# An antibody Fv against GTP pyrophosphokinase

Target, GTP pyrophosphokinase: MTQNKVELAEKLSKESHQGQKYGPHDYFDYHIKGVVNSLIEHQFSEIYIITALLHDSVEDTPLTLDKIESIFGKEVRDAVDALTKRETETREEYLIRCSLNPIARVVKLHDAAFNAHNSHKENNQSRVDYYLQTMLAVSTAQDRLG

Starting Fv (heavy chain H: and light chain L:, each numbered sequentially): VH: QVQLQQSRAELARPGASVKMSCKASGYTFTSYSIQWVKQRPGQALEWIGYIIPKNGRTKNNQKFKDKATLTADKSSSTAYMQLSSLTSDDSAVYYCARTNGYLDYWGQGTTLTVSS VL: DIVLTQSPAILSVTPGDSVSLSCRASQSIYKILHWYQQRSHESPRLLITYATKLQSGIPSRFSGNGSGTDFTLNINSVETEDFGMYFCQQNLFFPITFGGGTKLEIK

The predicted pose of the binder on its target:
Amino acid sequence: MTQNKVELAEKLSKESHQGQKYGPHDYFDYHIKGVVNSLIEHQFSEIYIITALLHDSVEDTPLTLDKIESIFGKEVRDAVDALTKRETETREEYLIRCSLNPIARVVKLHDAAFNAHNSHKENNQSRVDYYLQTMLAVSTAQDRLG
Amino acid sequence: QVQLQQSRAELARPGASVKMSCKASGYTFTSYSIQWVKQRPGQALEWIGYIIPKNGRTKNNQKFKDKATLTADKSSSTAYMQLSSLTSDDSAVYYCARTNGYLDYWGQGTTLTVSS
Amino acid sequence: DIVLTQSPAILSVTPGDSVSLSCRASQSIYKILHWYQQRSHESPRLLITYATKLQSGIPSRFSGNGSGTDFTLNINSVETEDFGMYFCQQNLFFPITFGGGTKLEIK
């Protein structure tokens, strides 16, 4: 049986975000696909694209990490988990944990870059600064691990 | 002990509405979705929809889009389902269940009888 | 919608027999299939998740296998408390769907 795992992740992600908005835009078509397109343009492989498609999906629907593992394997499951903030974490704790997974780190950098660019278009400098600080925190966390 | 305690049996007339409850205990209510399932005598289980108590988002089976309205009250840890424009086809046992992708804990069911 | 077809509809056995219940999906659902038991006048009880994972508190005589479209629930040495209805359920895509059930009854 030949599978197209990207198409499957796309369908699951679109289903999870149905009706959700990013400002005036459809969340899946604008935000999720924007992050995915950025990864494609930088020639990242399929596992990064699948992870980006799923990275915001776990918190808001019955889509679970166990379901993701069952379909896409442990490596994707662990990357999506690293991208999912826990209620007990500070933002700093979350960004450190996210940066320690090599797939999640890349997806988070592209996600933050998308959000910074969108905030710039909206002339919202405080949100631009917020996302630039996110990118810096994710980029530098591995230097502390030696 | 995880428990889902459903409201008592309902008797209603065609065209009326009923609202059933599902009170959760033994776990953090806002950490799990609640799903609703219909079972008519001698028939298979039918999925009605879910609600995410944390944010109030719902999804209904298209078959029940205009029939069932799902809500939740975080302060009382209670999920609700309202059935409207009742017909005899709505006579069934209705279950609520907690989901973690699958339905791991079920309520005892609420029997609805619609008769003229 | 993903259709789950269970067979046989009725399975009559003597306690001590070993049995297999079938669930077939209309398309690949990978391992996203769960099994439930419903005894007479009771609500459903979760037995197995993701085709093969036995739930805590479920006797080891229950097991599941399969992936893709063909799934099996096995009961090794049926006990009197095992009689009742068995349903499979998928949640790969919405709407979630259930099989029509297999009734396990005493011969």

All structures and binding effects here are computed predictions, not experimental measurements.

## The light chain and the target helices

The first design combines L:Y30W in CDR-L1 with L:Y50Q in CDR-L2, and predicted binding is sharply reduced. Originally, L:Tyr30 rests on target Leu8, while L:Tyr50 lies against target Asp66, Lys67 and Ser70 and hydrogen-bonds to the Lys67 backbone. The mutant cannot be placed reliably, and neither mutation can be singled out. The starting Fv remains the incumbent, the best design so far.

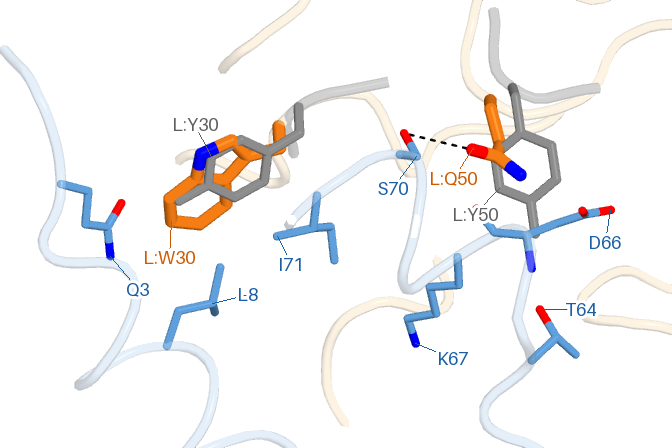
L:Y50Q and L:Y30W near target Leu8, Asp66, Lys67 and Ser70, with old side chains gray, new ones orange and target residues blue. Only one of the repeated predictions is pictured each time, with dashes for its possible hydrogen bonds; the text goes by what most predictions agree on, which may be fewer bonds.

With L:F93L in CDR-L3, predicted binding is essentially unchanged. The phenylalanine covers target Leu8, Lys11 and Leu12, whereas leucine keeps only Lys11. New contacts, L:Leu92 with target Leu8 and H:Lys54 with target Asp60, may compensate. The incumbent stays.

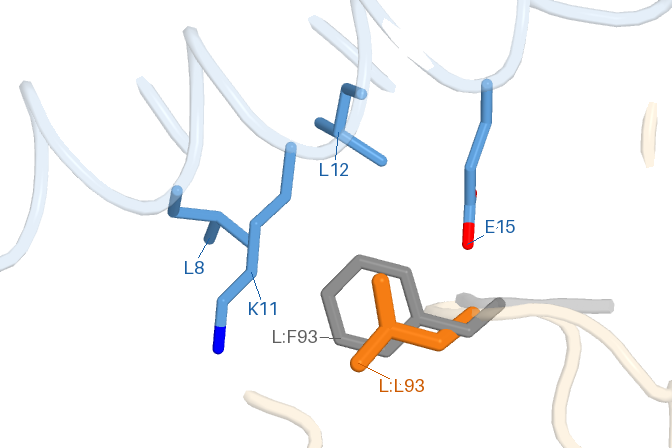
L:F93L beside target Leu8, Lys11, Leu12 and Glu15.

Pairing L:Y50T with L:N91R in CDR-L3 is strongly disfavored by the calculation. Both original residues hydrogen-bond to target Lys67, L:Asn91 through its backbone, and the mutant has no dependable binding geometry. Losing the ring or bringing a positive charge near that lysine could be responsible. Both mutations are dropped.

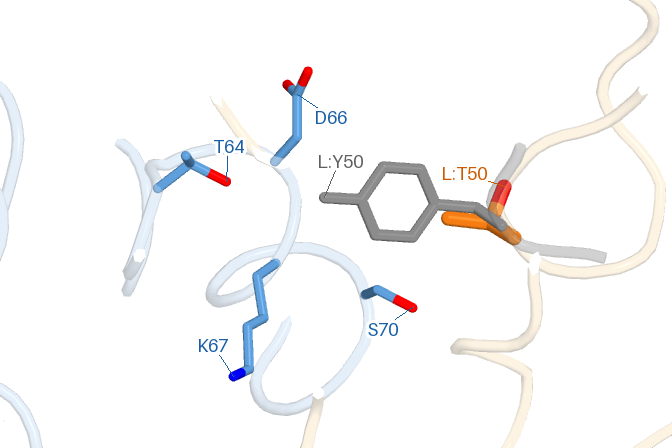
L:Y50T, overlaid on the earlier design's pose, with target Thr64, Asp66, Lys67 and Ser70.

L:Y30R with L:N91Y leaves predicted affinity about the same. L:Arg30 trades target Leu8 for contact with Ile71 and a hydrogen bond to Gln3, but approaches the like-charged Lys5, perhaps cancelling any gain. L:Tyr91 retains the bond to target Lys67, which needs only its backbone. Neither mutation is kept.

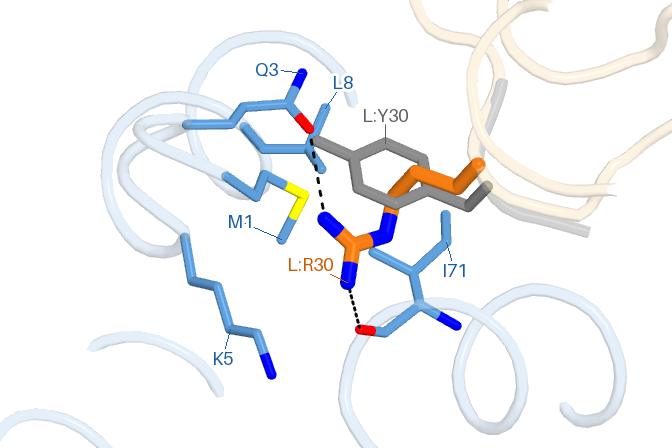
L:Y30R among target Met1, Gln3, Lys5, Leu8 and Ile71.

When L:I32V in CDR-L1 accompanies L:F93L, predicted affinity increases. Valine keeps isoleucine's contact with target Ile71 but gives up Lys67, and L:Leu93 again retains only Lys11. L:Tyr30 now also reaches target Lys5 and Ile71, and H:Lys54 meets Asp60. Because L:F93L alone is neutral, the gain points to valine, alone or in combination; its smaller size may let the loop settle closer. This becomes the incumbent.

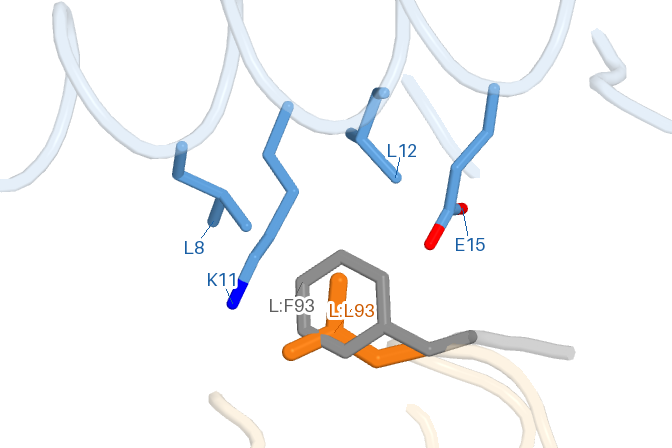
L:F93L with target Leu8, Lys11, Leu12 and Glu15.

## CDR-H2 and CDR-L2

For H:I52T in CDR-H2 plus L:Y50E, the predicted effect is strongly negative. In the incumbent, H:Ile52 sits against target Asp60 and L:Tyr50 spans Asp66, Lys67 and Ser70. No reliable complex emerges for the mutant. Glutamate lacks the ring and might repel Asp66, though the threonine may contribute too. The incumbent stands.

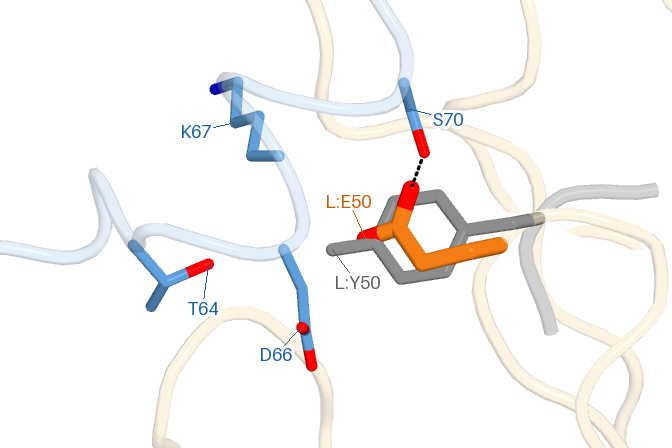
L:Y50E beside target Thr64, Asp66, Lys67 and Ser70.

L:Y50L alone greatly reduces predicted binding and is discarded. The modelled placement again becomes uncertain, this time through a single mutation. Leucine is hydrophobic but offers neither a flat ring nor a hydroxyl, suggesting that this helix surface needs tyrosine's shape, its hydrogen bond to the target Lys67 backbone, or both.

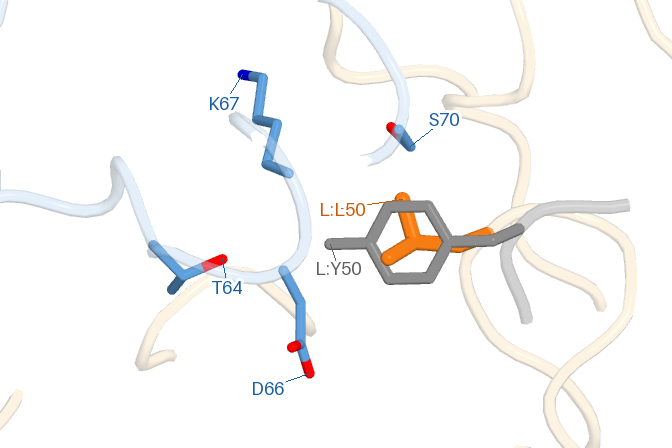
L:Y50L facing target Thr64, Asp66, Lys67 and Ser70.

Combining H:I52E with L:Y50E lowers predicted affinity steeply. Acidic groups replace residues that contacted target Asp60 and Asp66, so repulsion is plausible, but there is no trustworthy pose to inspect. Losing the tyrosine may be explanation enough. Neither mutation advances.

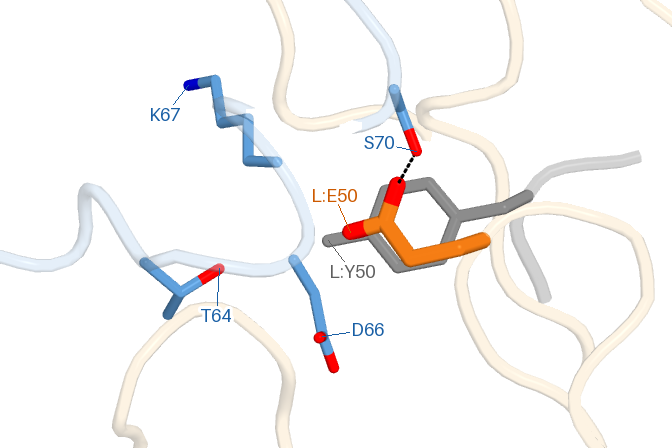
L:Y50E near target Thr64, Asp66, Lys67 and Ser70.

## The surface around target Thr64

The predicted effect of H:G101S in CDR-H3 is neutral. Glycine only grazes target Thr64, while serine hydrogen-bonds to it. Such a bond may merely replace one to water, so the added contact need not help. Glycine stays.

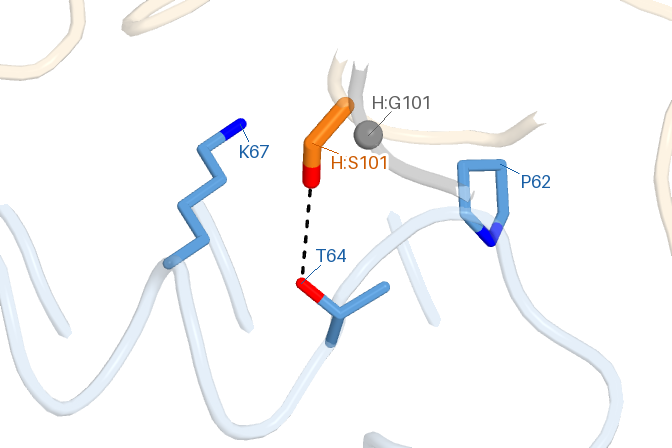
H:G101S with target Pro62, Thr64 and Lys67.

H:N100D in CDR-H3 together with L:Y30L is heavily disfavored by the calculation. Position H:100 skims target Thr64 both before and after. L:Leu30 keeps target Ile71 and finds Met1, but loses Lys5 and Leu8. H:Arg57 gains a bond to the target Gln18 backbone, yet H:Lys54 loses Asp60 and its salt bridge to Glu87, and L:Phe94 leaves Pro62. These scattered changes suggest a shifted Fv, which either mutation could cause. Both are dropped.

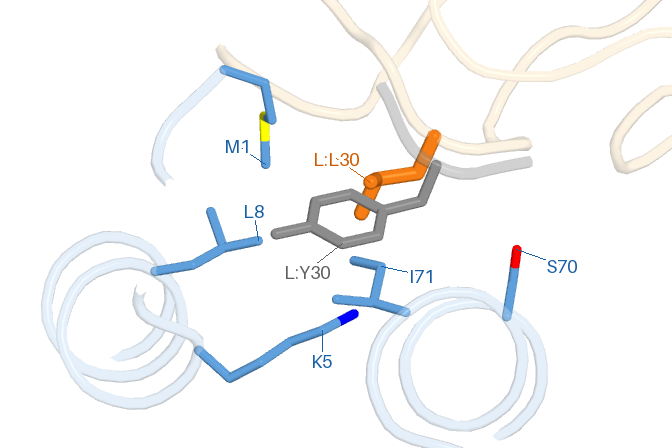
L:Y30L among target Met1, Lys5, Leu8, Ser70 and Ile71.

Predicted binding falls steeply with H:N55L in CDR-H2 and L:Y50N. H:Asn55 only brushes target Asp60 in the incumbent, whereas L:Tyr50 has broad contact around Lys67. The mutant's position is unresolved. Asparagine can hydrogen-bond but is short and ringless, making it the likelier cause. The incumbent is retained.

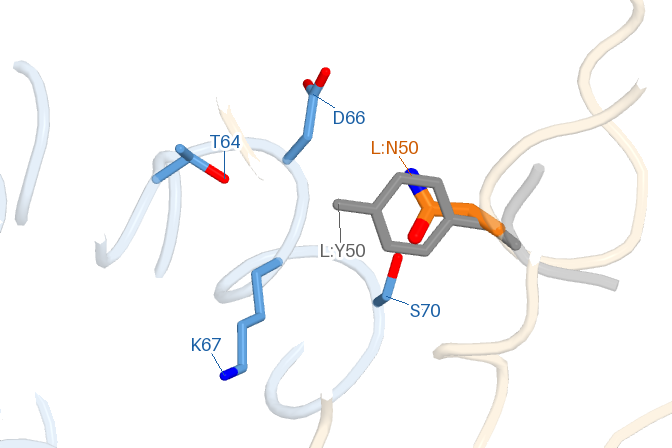
L:Y50N beside target Thr64, Asp66, Lys67 and Ser70.

## Target Pro62 and the adjoining helix

With H:S33V in CDR-H1, predicted binding is improved. Serine makes no lasting target contact, but valine rests against target Pro62. Covering proline's nonpolar ring with a hydrophobic side chain apparently outweighs the loss of contact between L:Tyr30 and target Lys5. This design is the new incumbent.

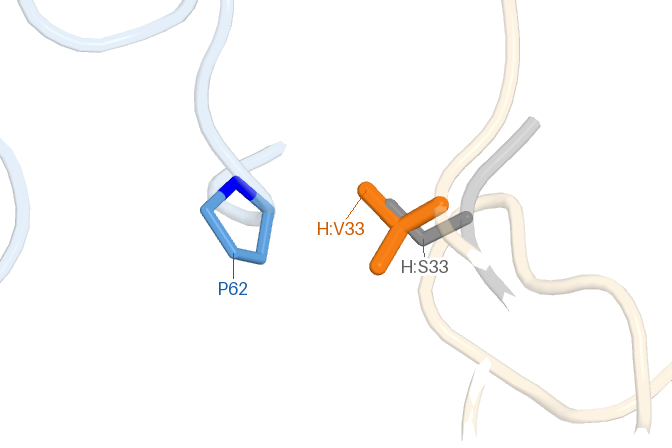
H:S33V next to target Pro62.

The pair L:V32S and L:Y50S has a large negative predicted effect. L:Ser32 exchanges nonpolar contact with target Ile71 for a hydrogen bond to Ser70. L:Ser50 loses Lys67 and scarcely reaches Asp66 and Ser70, while L:Phe94 leaves target Pro62. Gains elsewhere, including a bond from H:Tyr102 to target Asp66, apparently cannot replace the lost packing. Neither serine is kept.

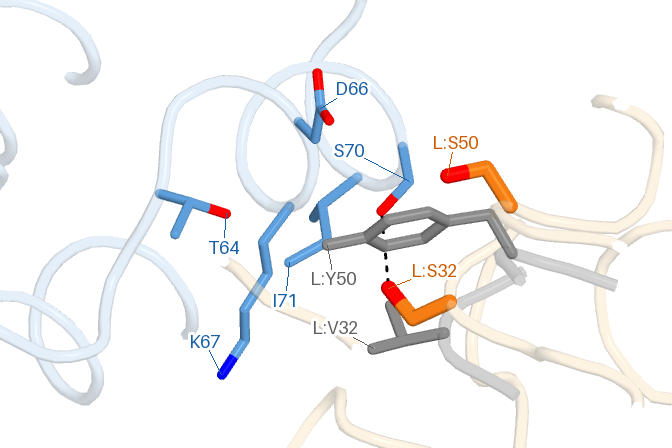
L:Y50S and L:V32S with target Asp66, Lys67, Ser70 and Ile71.

H:V33I with L:N91D is favored by the calculation. Isoleucine still contacts target Pro62, aspartate preserves the backbone bond to target Lys67, and L:Tyr30 regains target Lys5. Greater coverage of the proline or attraction to Lys67 might help, but the contacts establish neither explanation. Both mutations enter the incumbent.

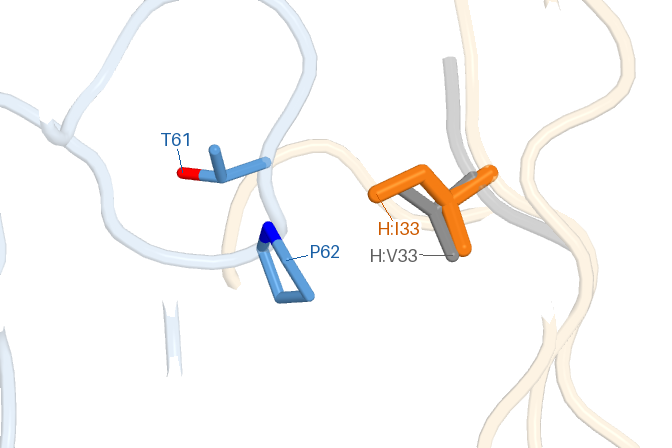
H:V33I beside target Thr61 and Pro62.

Predicted affinity decreases greatly with H:Y50M in CDR-H2 and H:G101F. Methionine contacts target Pro62 as tyrosine did, H:Phe101 reaches target Thr64 and Asp66, and H:Ile33 adds Thr61. These contacts do not explain the decline; crowding or poorer fit against the proline are possibilities. Both mutations are discarded.

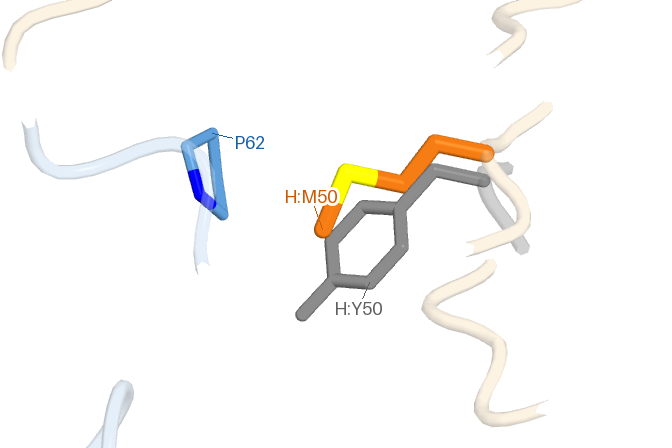
H:Y50M against target Pro62.

## The whole interface

The best design carries H:S33I, L:I32V, L:N91D and L:F93L. Its modelled interface is confident, and its predicted binding is much improved over the start.

Final Fv: VH: QVQLQQSRAELARPGASVKMSCKASGYTFTSYIIQWVKQRPGQALEWIGYIIPKNGRTKNNQKFKDKATLTADKSSSTAYMQLSSLTSDDSAVYYCARTNGYLDYWGQGTTLTVSS VL: DIVLTQSPAILSVTPGDSVSLSCRASQSIYKVLHWYQQRSHESPRLLITYATKLQSGIPSRFSGNGSGTDFTLNINSVETEDFGMYFCQQDLLFPITFGGGTKLEIK

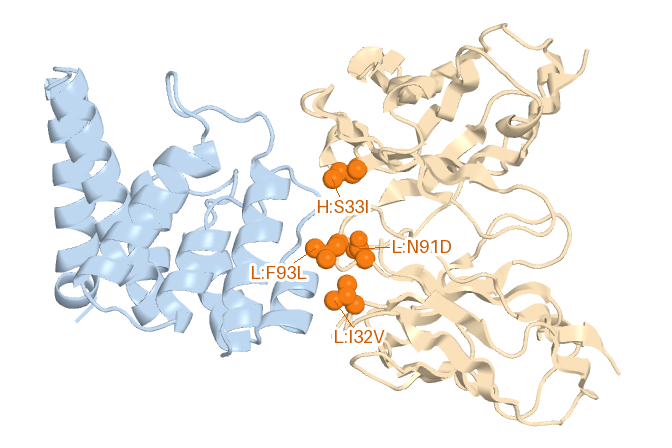
The final complex, with the target pale blue, the Fv pale orange and side chains that differ from the start as orange spheres.

The predictions favor tyrosine at L:50, against target Asp66, Lys67 and Ser70; every design replacing it fares far worse. They also favor nonpolar cover for target Pro62, from valine or isoleucine at H:33 alongside H:Tyr50 and L:Phe94. Target Ile71 and Leu8 suit compact L:Val32, aromatic L:Tyr30 and the leucines at L:92 and L:93. Positions L:91 and L:92 bond to target Lys67 through their backbones, and aspartate is accommodated at L:91.

The best model also retains long, basic side chains: H:Lys54 forms salt bridges with target Asp60 and Glu87, while H:Arg57 and H:Lys59 hydrogen-bond around Ser16 and Gln18. These positions are never mutated, so their importance is inferred from structure alone. The calculations argue against trading established packing for small polar residues, and against assuming that extra contacts near target Thr64 will strengthen binding.